The target is a TFIIS N-terminal domain-containing protein from Eurotiomycetidae.

Target sequence: MADAEIEDMRKRMTHAAQMDAINRREGKPAMHKLKMLPEVVSLLNRNQYVNSLVDPEINLLEAVKFFLEPLDDGSLPAYNIQRDLLTALGKLPINKETLIASGIGKVVVFYTRSKRPEPGIKRMAERLLAEWTRPILQRSDDYSKRVYQEAEFDPTYGPPFSFALS

Starting binder sequence: MTEKQKKARKLFLEYLKEKGIDTEMFARVLDEVAEDDGKSEEEVIEEMVKTFDLVAAFAGTDTKEEVEKVLKKLE

In silico complex, binder last:
């Protein structure tokens, strides 16, 4: 039921991203992702589907990664795509298996390091990255020790309100 | 990009490729980091290491020993 609907959305999103990549190479407007964005956001906000939305086997978030990736010429997807999808990602209970299967963490790292995103988008990506790296870096803490050691005593601490960020 | 930075970039990308991890996005990130006008060679390399560790962690790979090996090779 939910799984079949989400698998269908993943395939349609992947196709839309492929068509936009083709259009950009041909110098045409890349509008396929933007046109289906409301439908994608509506699905991502369905609380009843939350377990299937983050299921690494269905891997819907791989298609979200494709929506967020810069195009071959380095241009970013439309601002609304960036804002709406990063917002939706912040509401999902994304775990390590989901991150690894989807690769979504890599594209979020890009948004935090690139000069291209607007400052508000960059801040959204930085919040996501901080939330996602905390559990991952606890297993691999040796390298980040200098920075995160000091952050452990930072009074701004992690989850001020999104307690159950799931 | 300095020769030291190019070497670091090459070594990190080779490692990820050997692990079967897609390197295209990471290469773009490293290029963006290196283009930051206000950073020294060492600051850029530090950012490359932080970025590499995060990307590899998201791929489920422990990078502690590889970072140490790369940094030693850059000396």
């Amino acid at each position: 039921m939910a799984d079949a609907e989400i698998e269908d959305m993943r395939k349609r999103m992947t196709h839309a991203a492929q068509m936009d990549a083709i259009n950009r190479r041909e110098g045409k407007p890349a509008m396929h992702k933007l046109k289906m964005l409301p439908e994608v956001v509506s699905l991502l906000n369905r609380n009843q589907y939350v377990n299937s939305l983050v299921d690494p086997e269905i891997n819907l978030l791989e298609a979200v990664k494709f929506f967020l990736e810069p195009l071959d010429d380095g241009s970013l997807p439309a601002y609304n795509i960036q804002r709406d999808l990063l917002t939706a990602l912040g509401k999902l209970p994304i775990n390590k298996e989901t991150l690894i299967a989807s690769g979504i963490g890599k594209v979020v790292v890009f948004y935090t390091r690139s000069k291209r995103p607007e400052p508000g988008i960059k801040r959204m990506a930085e919040r996501l990255l901080a939330e996602w790296t905390r559990p991952i870096l606890q297993r691999s803490d040796d390298y980040s020790k200098r920075v995160y050691q000091e952050a452990e005593f930072d009074p701004t601490y992690g989850p001020p309100f999104s307690f159950a960020l799931s | 990009m300095t020769e030291k930075q190019k070497k670091a970039r090459k070594l990190f990308l080779e490692y990820l490729k050997e692990k079967g991890i897609d390197t295209e996005m990471f290469a773009r990130v490293l290029d963006e980091v290196a283009e930051d006008d206000g950073k020294s060679e060492e600051e850029v390399i530090e950012e490359m290491v932080k970025t590499f560790d995060l990307v590899a962690a998201f791929a489920g790979t422990d990078t502690k020993e590889e970072v140490e090996k790369v940094l030693k090779k850059l000396e």

The structures and binding effects described here, however plausible, are computed predictions and have not been measured.

## Round 1: Thr61

The binder is changed by swapping Thr61 to Val, with no net effect on predicted binding. Neither side chain makes lasting contact with the target from this loop position, although the binder settles somewhat differently. The starting design remains the parent, the design on which the next swaps are made and against which they are judged.

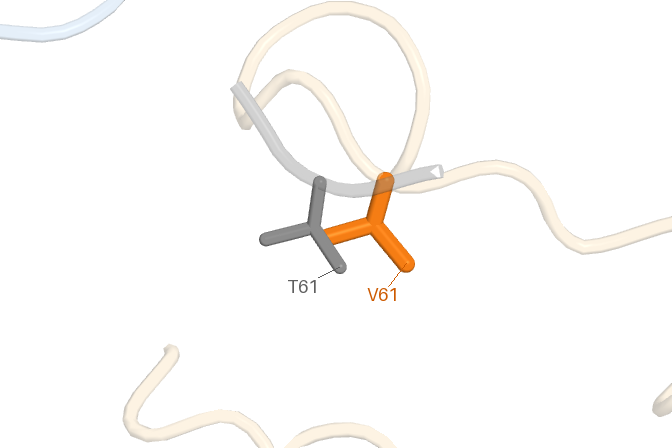
Binder Thr61 to Val, with the old side chain gray and the new one orange; target residues, blue in these close-ups, are too distant to appear here. Here and below, any dashes link polar atoms that lie close in one sampled model; a bond that most other predictions lack is treated as absent in the text.

## Round 2: Glu24, Val33 and Val55

The variant combining Glu24 to Arg, Val33 to Leu and Val55 to Met shows better predicted binding and becomes the parent. In binder helix 2, Arg24 replaces a like-charge encounter with target Asp72 by a salt bridge, while Leu33 gives up valine's contact with target Arg113. In helix 3, the longer, flexible Met55 keeps the contact with target Lys106 and also reaches the hydrophobic Val109 and Phe110. Binder Arg28 and Glu47 lose their salt bridges. Charge matching and fuller nonpolar contact could each explain the gain, but their effects cannot be separated.

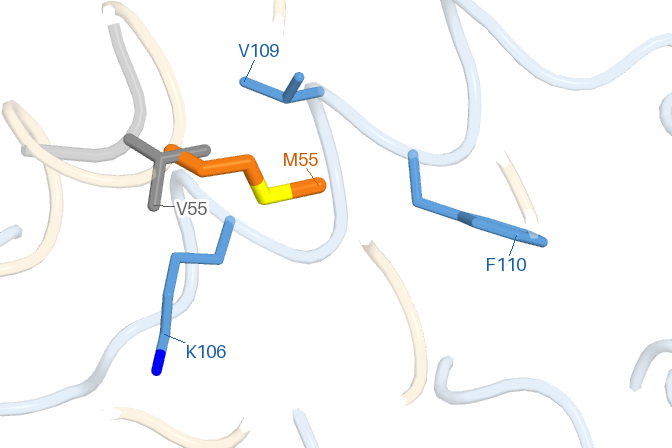
Binder Val55 to Met, with target Lys106, Val109 and Phe110.

## Round 3: Arg24, Met55 and Gly60

With Arg24 to Lys, Met55 to Arg and Gly60 to Asn, the modelled association is far weaker than the parent's, and no reliable binding arrangement emerges. Arg55 would bring a positive charge to the target's hydrophobic patch, beside the positive Lys106. That is a plausible cause, though the other swaps may contribute, including the loss of the binder's loop glycine near target Ile100.

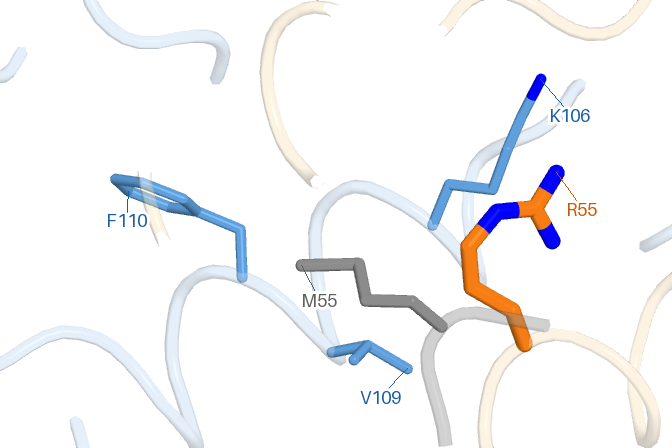
Binder Met55 to Arg, with target Lys106, Val109 and Phe110.

## Round 4: Leu54 and Met55

The double swap of Leu54 to Met and Met55 to Leu is classed as reducing predicted affinity. In binder helix 3, Met54 adds target Arg113 and Leu129 to its contact with Val109, but the shorter Leu55 no longer reaches target Phe110. Although binder Phe26 now meets that ring, the result suggests that the placement of these side chains matters more than their shared hydrophobicity.

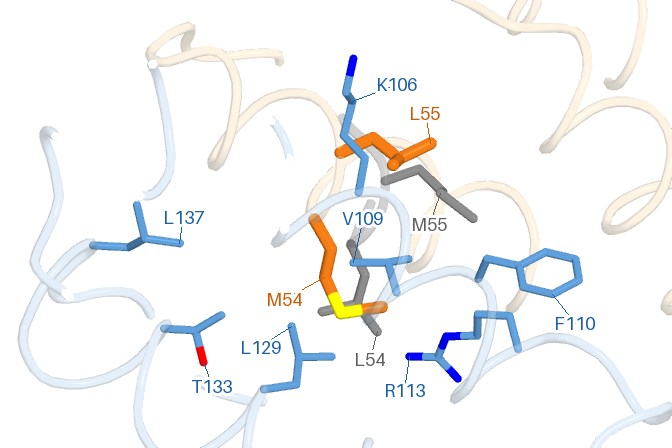
Binder Leu54 to Met and Met55 to Leu, with target residues including Val109, Phe110, Arg113 and Leu129.

## Round 5: Thr61

The binder is again changed by Thr61 to Val, and what follows is a large enhancement of predicted binding. This variant becomes the parent. The loop residue still has no persistent partner on the target, so contacts do not explain the gain. Since the swap was neutral in round 1, its value may depend on the swaps adopted in round 2.

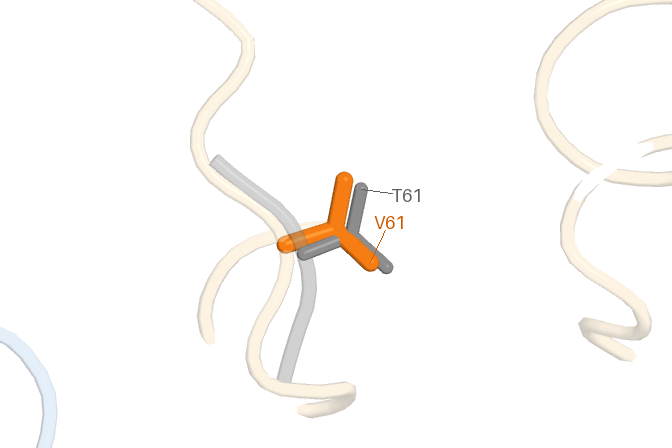
Binder Thr61 to Val, with no target residue near enough to be drawn.

## Round 6: Arg24 and Phe58

The variant with Arg24 to Lys and Phe58 to Tyr shows essentially unchanged predicted binding and is not retained. Arg24 only grazes target Glu69 in the current parent, whereas Lys24 forms a salt bridge with target Asp72. In helix 3, Tyr58 keeps phenylalanine's place among target Leu99, Gly105, Val109, Leu129, Trp132 and Ile136, and adds hydrogen bonds to Thr133 as the binder repositions. The pocket appears to accept either ring, but the new polar contacts bring no net benefit, perhaps because they replace bonds to water.

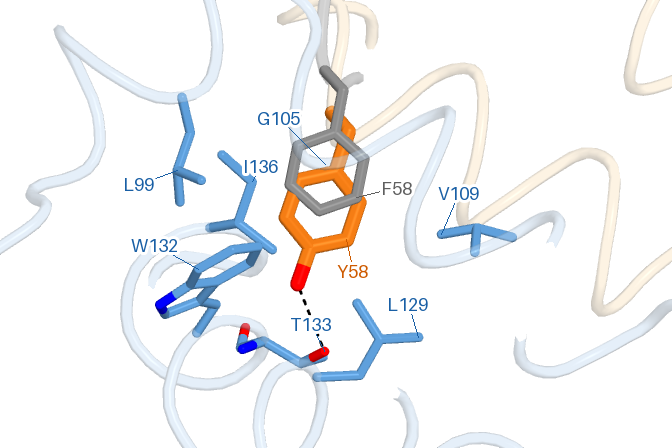
Binder Phe58 to Tyr, with target Leu99, Gly105, Val109, Leu129, Trp132, Thr133 and Ile136.

## Round 7: Leu54

In the Leu54 to Ile variant, the predicted interaction is far weaker than in the parent. Ile54 keeps target Val109 and adds Leu129, but the neighbouring binder Met55 loses target Phe110. Isoleucine branches closer to the backbone than leucine, which may disturb how helix 3 lies against the target.

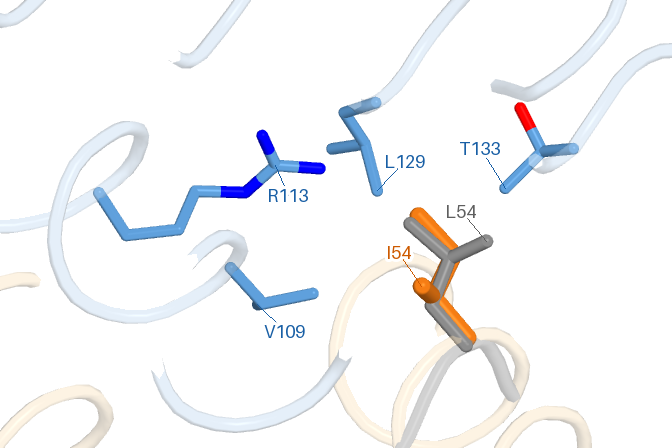
Binder Leu54 to Ile, with the old binder overlaid on the new pose beside target Val109, Arg113, Leu129 and Thr133.

## Round 8: Met55 and Gly60

Met55 to Arg together with Gly60 to Glu is predicted to be strongly affinity-reducing. As in round 3, the binder finds no dependable placement. Charge seems ill suited to methionine's site against target Val109 and Phe110, but both rounds also replace binder Gly60, whose small size or backbone freedom may matter to the loop.

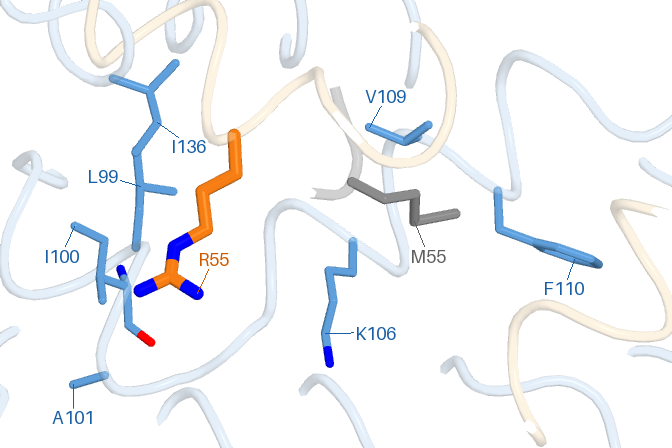
Binder Met55 to Arg, with the variant overlaid on the earlier design's pose near target residues including Lys106, Val109 and Phe110.

## Round 9: Asp22 and Leu54

The binder receives Asp22 to Gln and Leu54 to Ile, and predicted binding is greatly impaired. Gln22, in a loop, removes a negative charge near target Glu69 but only brushes target Lys106. Ile54 trades target Val109 for Leu129, and binder Met55 again loses target Phe110. Given round 7, the isoleucine could account for the decline by itself.

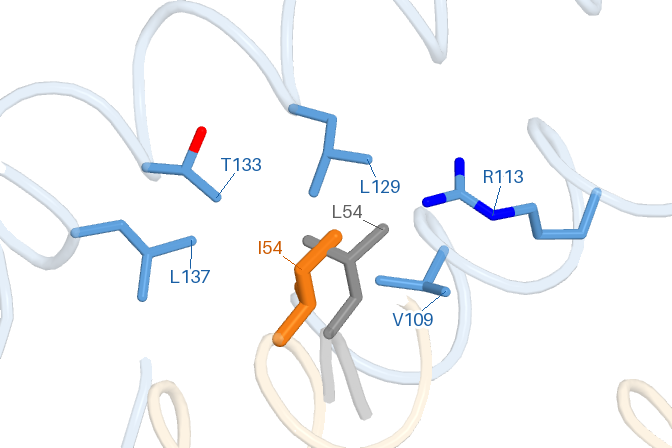
Binder Leu54 to Ile, with target Val109, Arg113, Leu129, Thr133 and Leu137.

## Round 10: Arg9 and Asp22

The variant with Arg9 to Lys and Asp22 to Asn shows poorer predicted binding. Position 9, in binder helix 1, has no regular target contact with either residue. Asn22 relieves the like-charge pairing with target Glu69 and lightly meets Lys106, yet binder Met55 slips away from target Phe110. The contacts do not reveal how either swap would cause this.

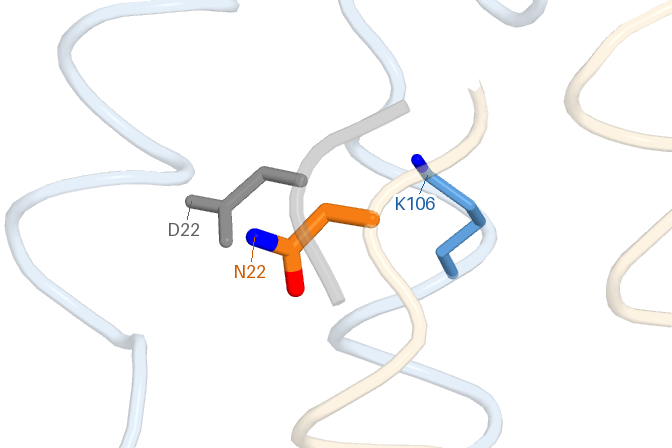
Binder Asp22 to Asn, with target Lys106.

## Round 11: Asp36 and Ala59

With Asp36 to Glu and Ala59 to Val, the computed association is much weaker than the parent's. Either acid at loop position 36 makes only marginal contact with target Lys115. In helix 3, alanine skims target Ile100, while the bulkier valine rests against target Lys106, and the binder moves. There may be little room here for a branched side chain, although the swap is not tested alone.

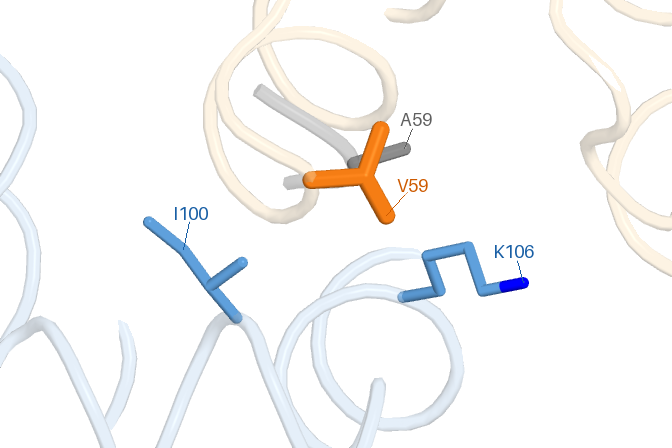
Binder Ala59 to Val, with target Ile100 and Lys106.

## Round 12: Ile21, Glu32 and Asp36

The combination of Ile21 to Met, Glu32 to Arg and Asp36 to Asn is classed as sharply lowering predicted affinity, and yields no credible complex. The binder's loop residues 21 and 36 have only slight target contacts in the parent. Glu32, in helix 2, hydrogen-bonds to target Ser114 and the Lys115 backbone and forms a salt bridge with Arg116. Reversing its charge beside this basic target loop is the likeliest cause.

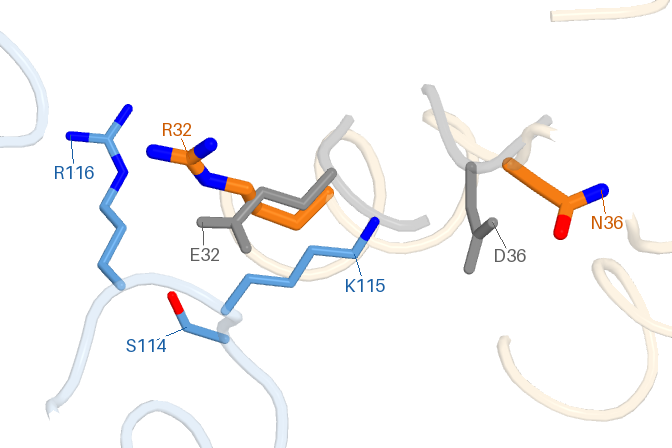
Binder Glu32 to Arg and Asp36 to Asn, with the variant overlaid on the earlier design's pose beside target Ser114, Lys115 and Arg116.

## Round 13: Leu54

The binder is changed by Leu54 to Glu, which impairs predicted binding. Glu54 still touches target Val109 and gains a salt bridge with target Arg113. That pairing apparently cannot make up for losing leucine's fit and placing a carboxylate against a nonpolar surface.

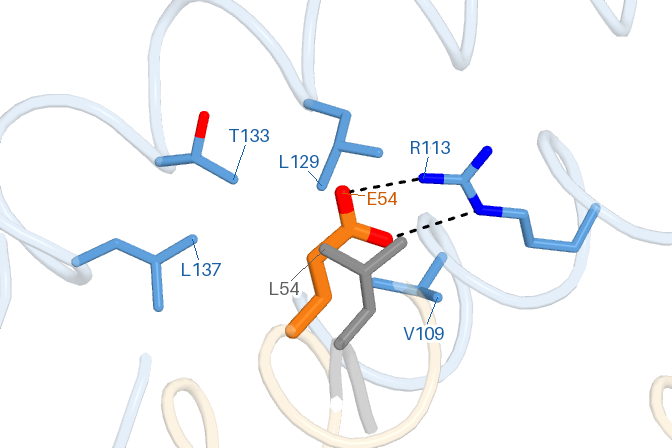
Binder Leu54 to Glu, with target Val109, Arg113, Leu129, Thr133 and Leu137.

## Round 14: Arg28 and Glu32

The variant with Arg28 to Tyr and Glu32 to Tyr shows reduced predicted binding. In helix 2, Tyr28 keeps target Phe110 and adds Pro70, but lacks arginine's hydrogen bond to the Asp72 backbone. Tyr32 lies against target Arg113 and still bonds to Ser114, while losing the links to Lys115 and Arg116. Binder Met55 also leaves target Phe110. The added aromatic surface seems a poor exchange for these interactions.

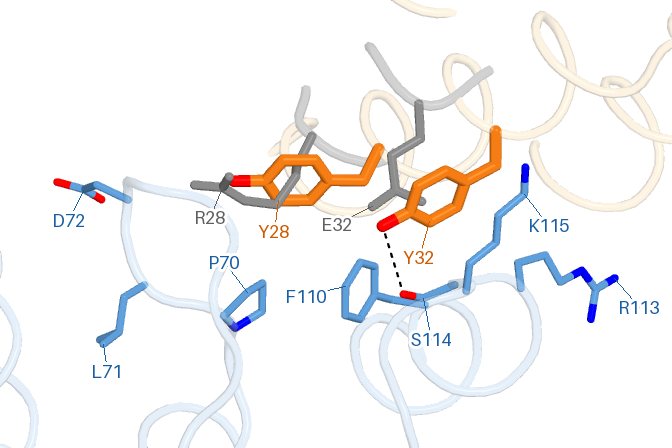
Binder Arg28 to Tyr and Glu32 to Tyr, with target residues including Pro70, Asp72, Phe110, Arg113, Ser114 and Lys115.

## Round 15: Leu54 and Gly60

With Leu54 to Phe and Gly60 to Val, the binder is expected to hold the target far more weakly than the parent does. Phe54 spreads from target Val109 to Arg113 and Leu129, and Val60 meets target Lys96, but binder Met55 loses target Phe110. Either enlarged side chain could be unsettling helix 3.

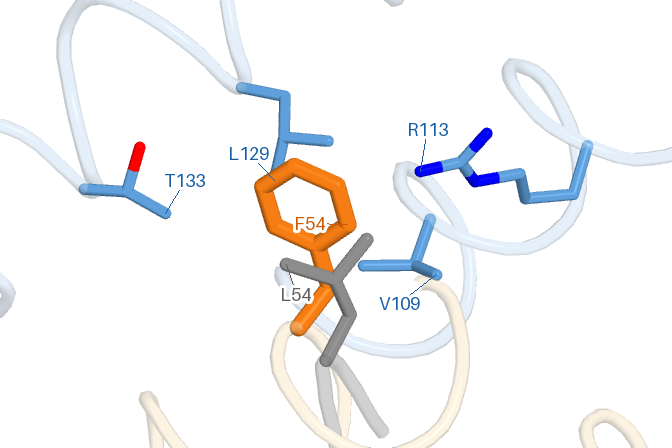
Binder Leu54 to Phe, with target Val109, Arg113, Leu129 and Thr133.

## Round 16: Asp36, Leu54 and Met55

The triple swap of Asp36 to Val, Leu54 to Phe and Met55 to Phe falls among the large predicted losses of affinity. Val36 gives up a faint contact with target Lys115. Phe54 adds target Leu129 and Thr133, but Phe55 misses target Phe110, and binder Phe58 loses target Trp132. Two adjacent rigid rings may crowd a surface that leucine and methionine fit well.

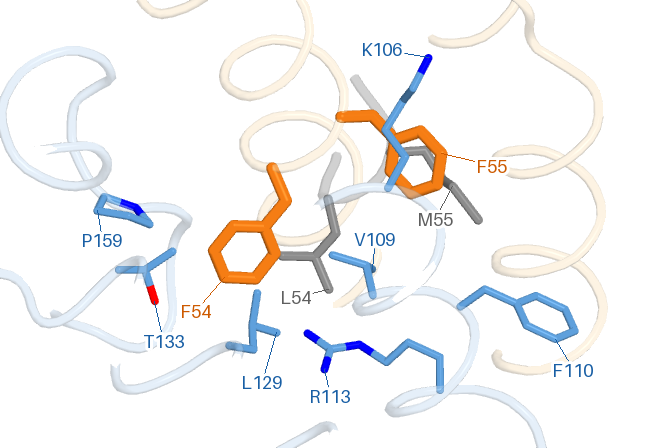
Binder Leu54 to Phe and Met55 to Phe, with target residues including Lys106, Val109, Phe110, Leu129 and Thr133.

## Round 17: Asp22, Arg24 and Glu32

The binder takes Asp22 to Glu, Arg24 to His and Glu32 to Gln, and predicted binding falls steeply. Glu22 gains a salt bridge with target Lys106, and His24, like arginine, scarcely meets target Glu69. Gln32 stays against target Ser114 but loses glutamate's hydrogen bonds and its salt bridge to Arg116, while binder Met55 loses target Phe110. With rounds 12 and 14, this suggests that position 32 needs its negative charge.

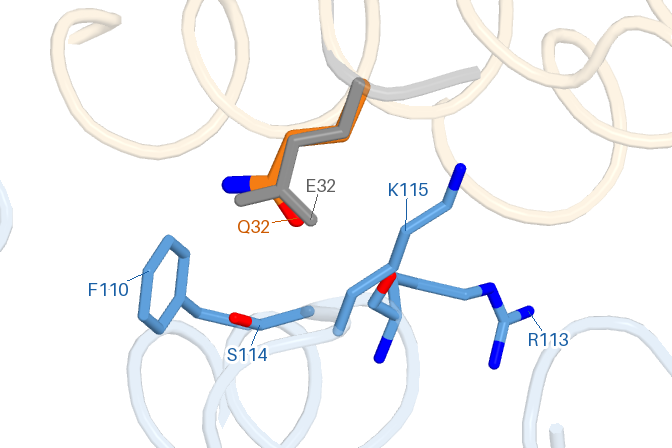
Binder Glu32 to Gln, with the old binder overlaid on the new pose beside target Phe110, Arg113, Ser114 and Lys115.

## Round 18: Arg28 and Lys64

The variant with Arg28 to Met and Lys64 to Tyr shows better predicted binding and is adopted. Met28 gives up the hydrogen bond to the target Asp72 backbone, keeps Phe110, and extends to Pro70, Gly74 and Arg116. In helix 4, Lys64 has no stable partner in the parent, whereas Tyr64 nestles among target Asp142, Lys145, Arg146 and Phe163. The binder shifts, with its Glu47 and Asp53 forming salt bridges to target Arg113 and Arg146, respectively. Broader contact at both sites plausibly helps, though neither swap is isolated.

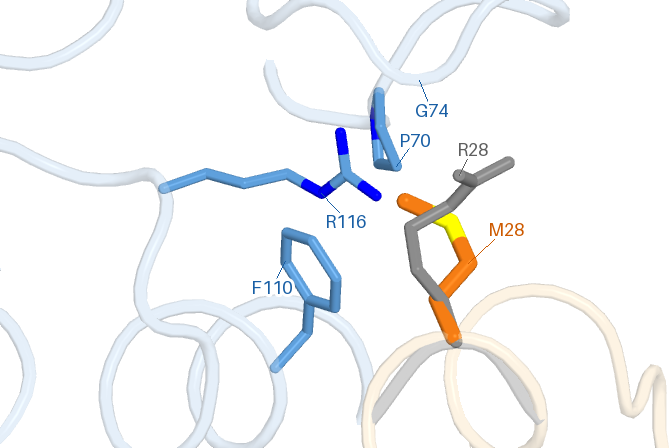
Binder Arg28 to Met, with the old binder overlaid on the new pose beside target Pro70, Gly74, Phe110 and Arg116.

## The resulting design and the target's preferences

The best design is that of round 18, with a confidently modelled interface and far better predicted binding than the start. It carries Glu24 to Arg, Arg28 to Met, Val33 to Leu, Val55 to Met, Thr61 to Val and Lys64 to Tyr.

Final binder sequence: MTEKQKKARKLFLEYLKEKGIDTRMFAMVLDELAEDDGKSEEEVIEEMVKTFDLMAAFAGVDTYEEVEKVLKKLE

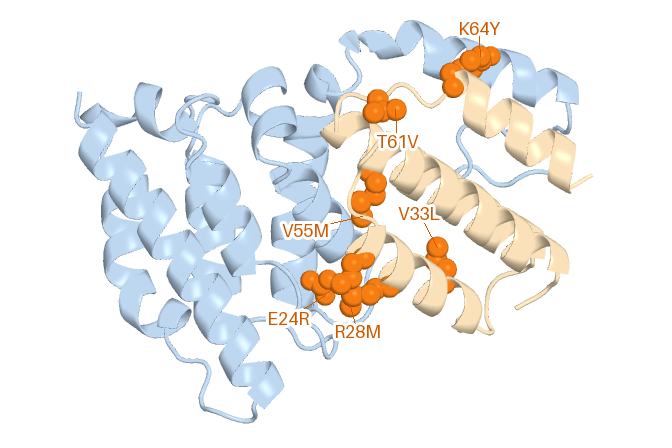
The final complex, with the target pale blue, the binder pale orange and the side chains that differ from the start as orange spheres.

The predictions favor a closely fitted hydrophobic centre on binder helix 3: leucine at 54 against target Val109, methionine at 55 reaching target Phe110, and an aromatic ring at 58 in the pocket containing target Leu129 and Trp132. Loss of the contact between Met55 and Phe110 repeatedly accompanies poorer predicted binding. On helix 2, binder Met25, Met28 and Val29 also cover target Phe110.

Around this centre, the models favor glutamate at binder position 32 for the target's Ser114 to Arg116 loop, a basic residue at 24 near its acidic Glu69 and Asp72, and tyrosine at 64 against its Arg146 and Phe163. Valine at binder position 61 helps in the improved background, for reasons the contacts leave open.

The predictions argue against replacing binder Leu54, even with isoleucine, and, on the weaker evidence of combined swaps, against charge at 55, larger residues at 59 and 60, and loss of the acid at 32. An added salt bridge or hydrogen bond does not by itself improve predicted binding, and appears worth little when the central fit suffers.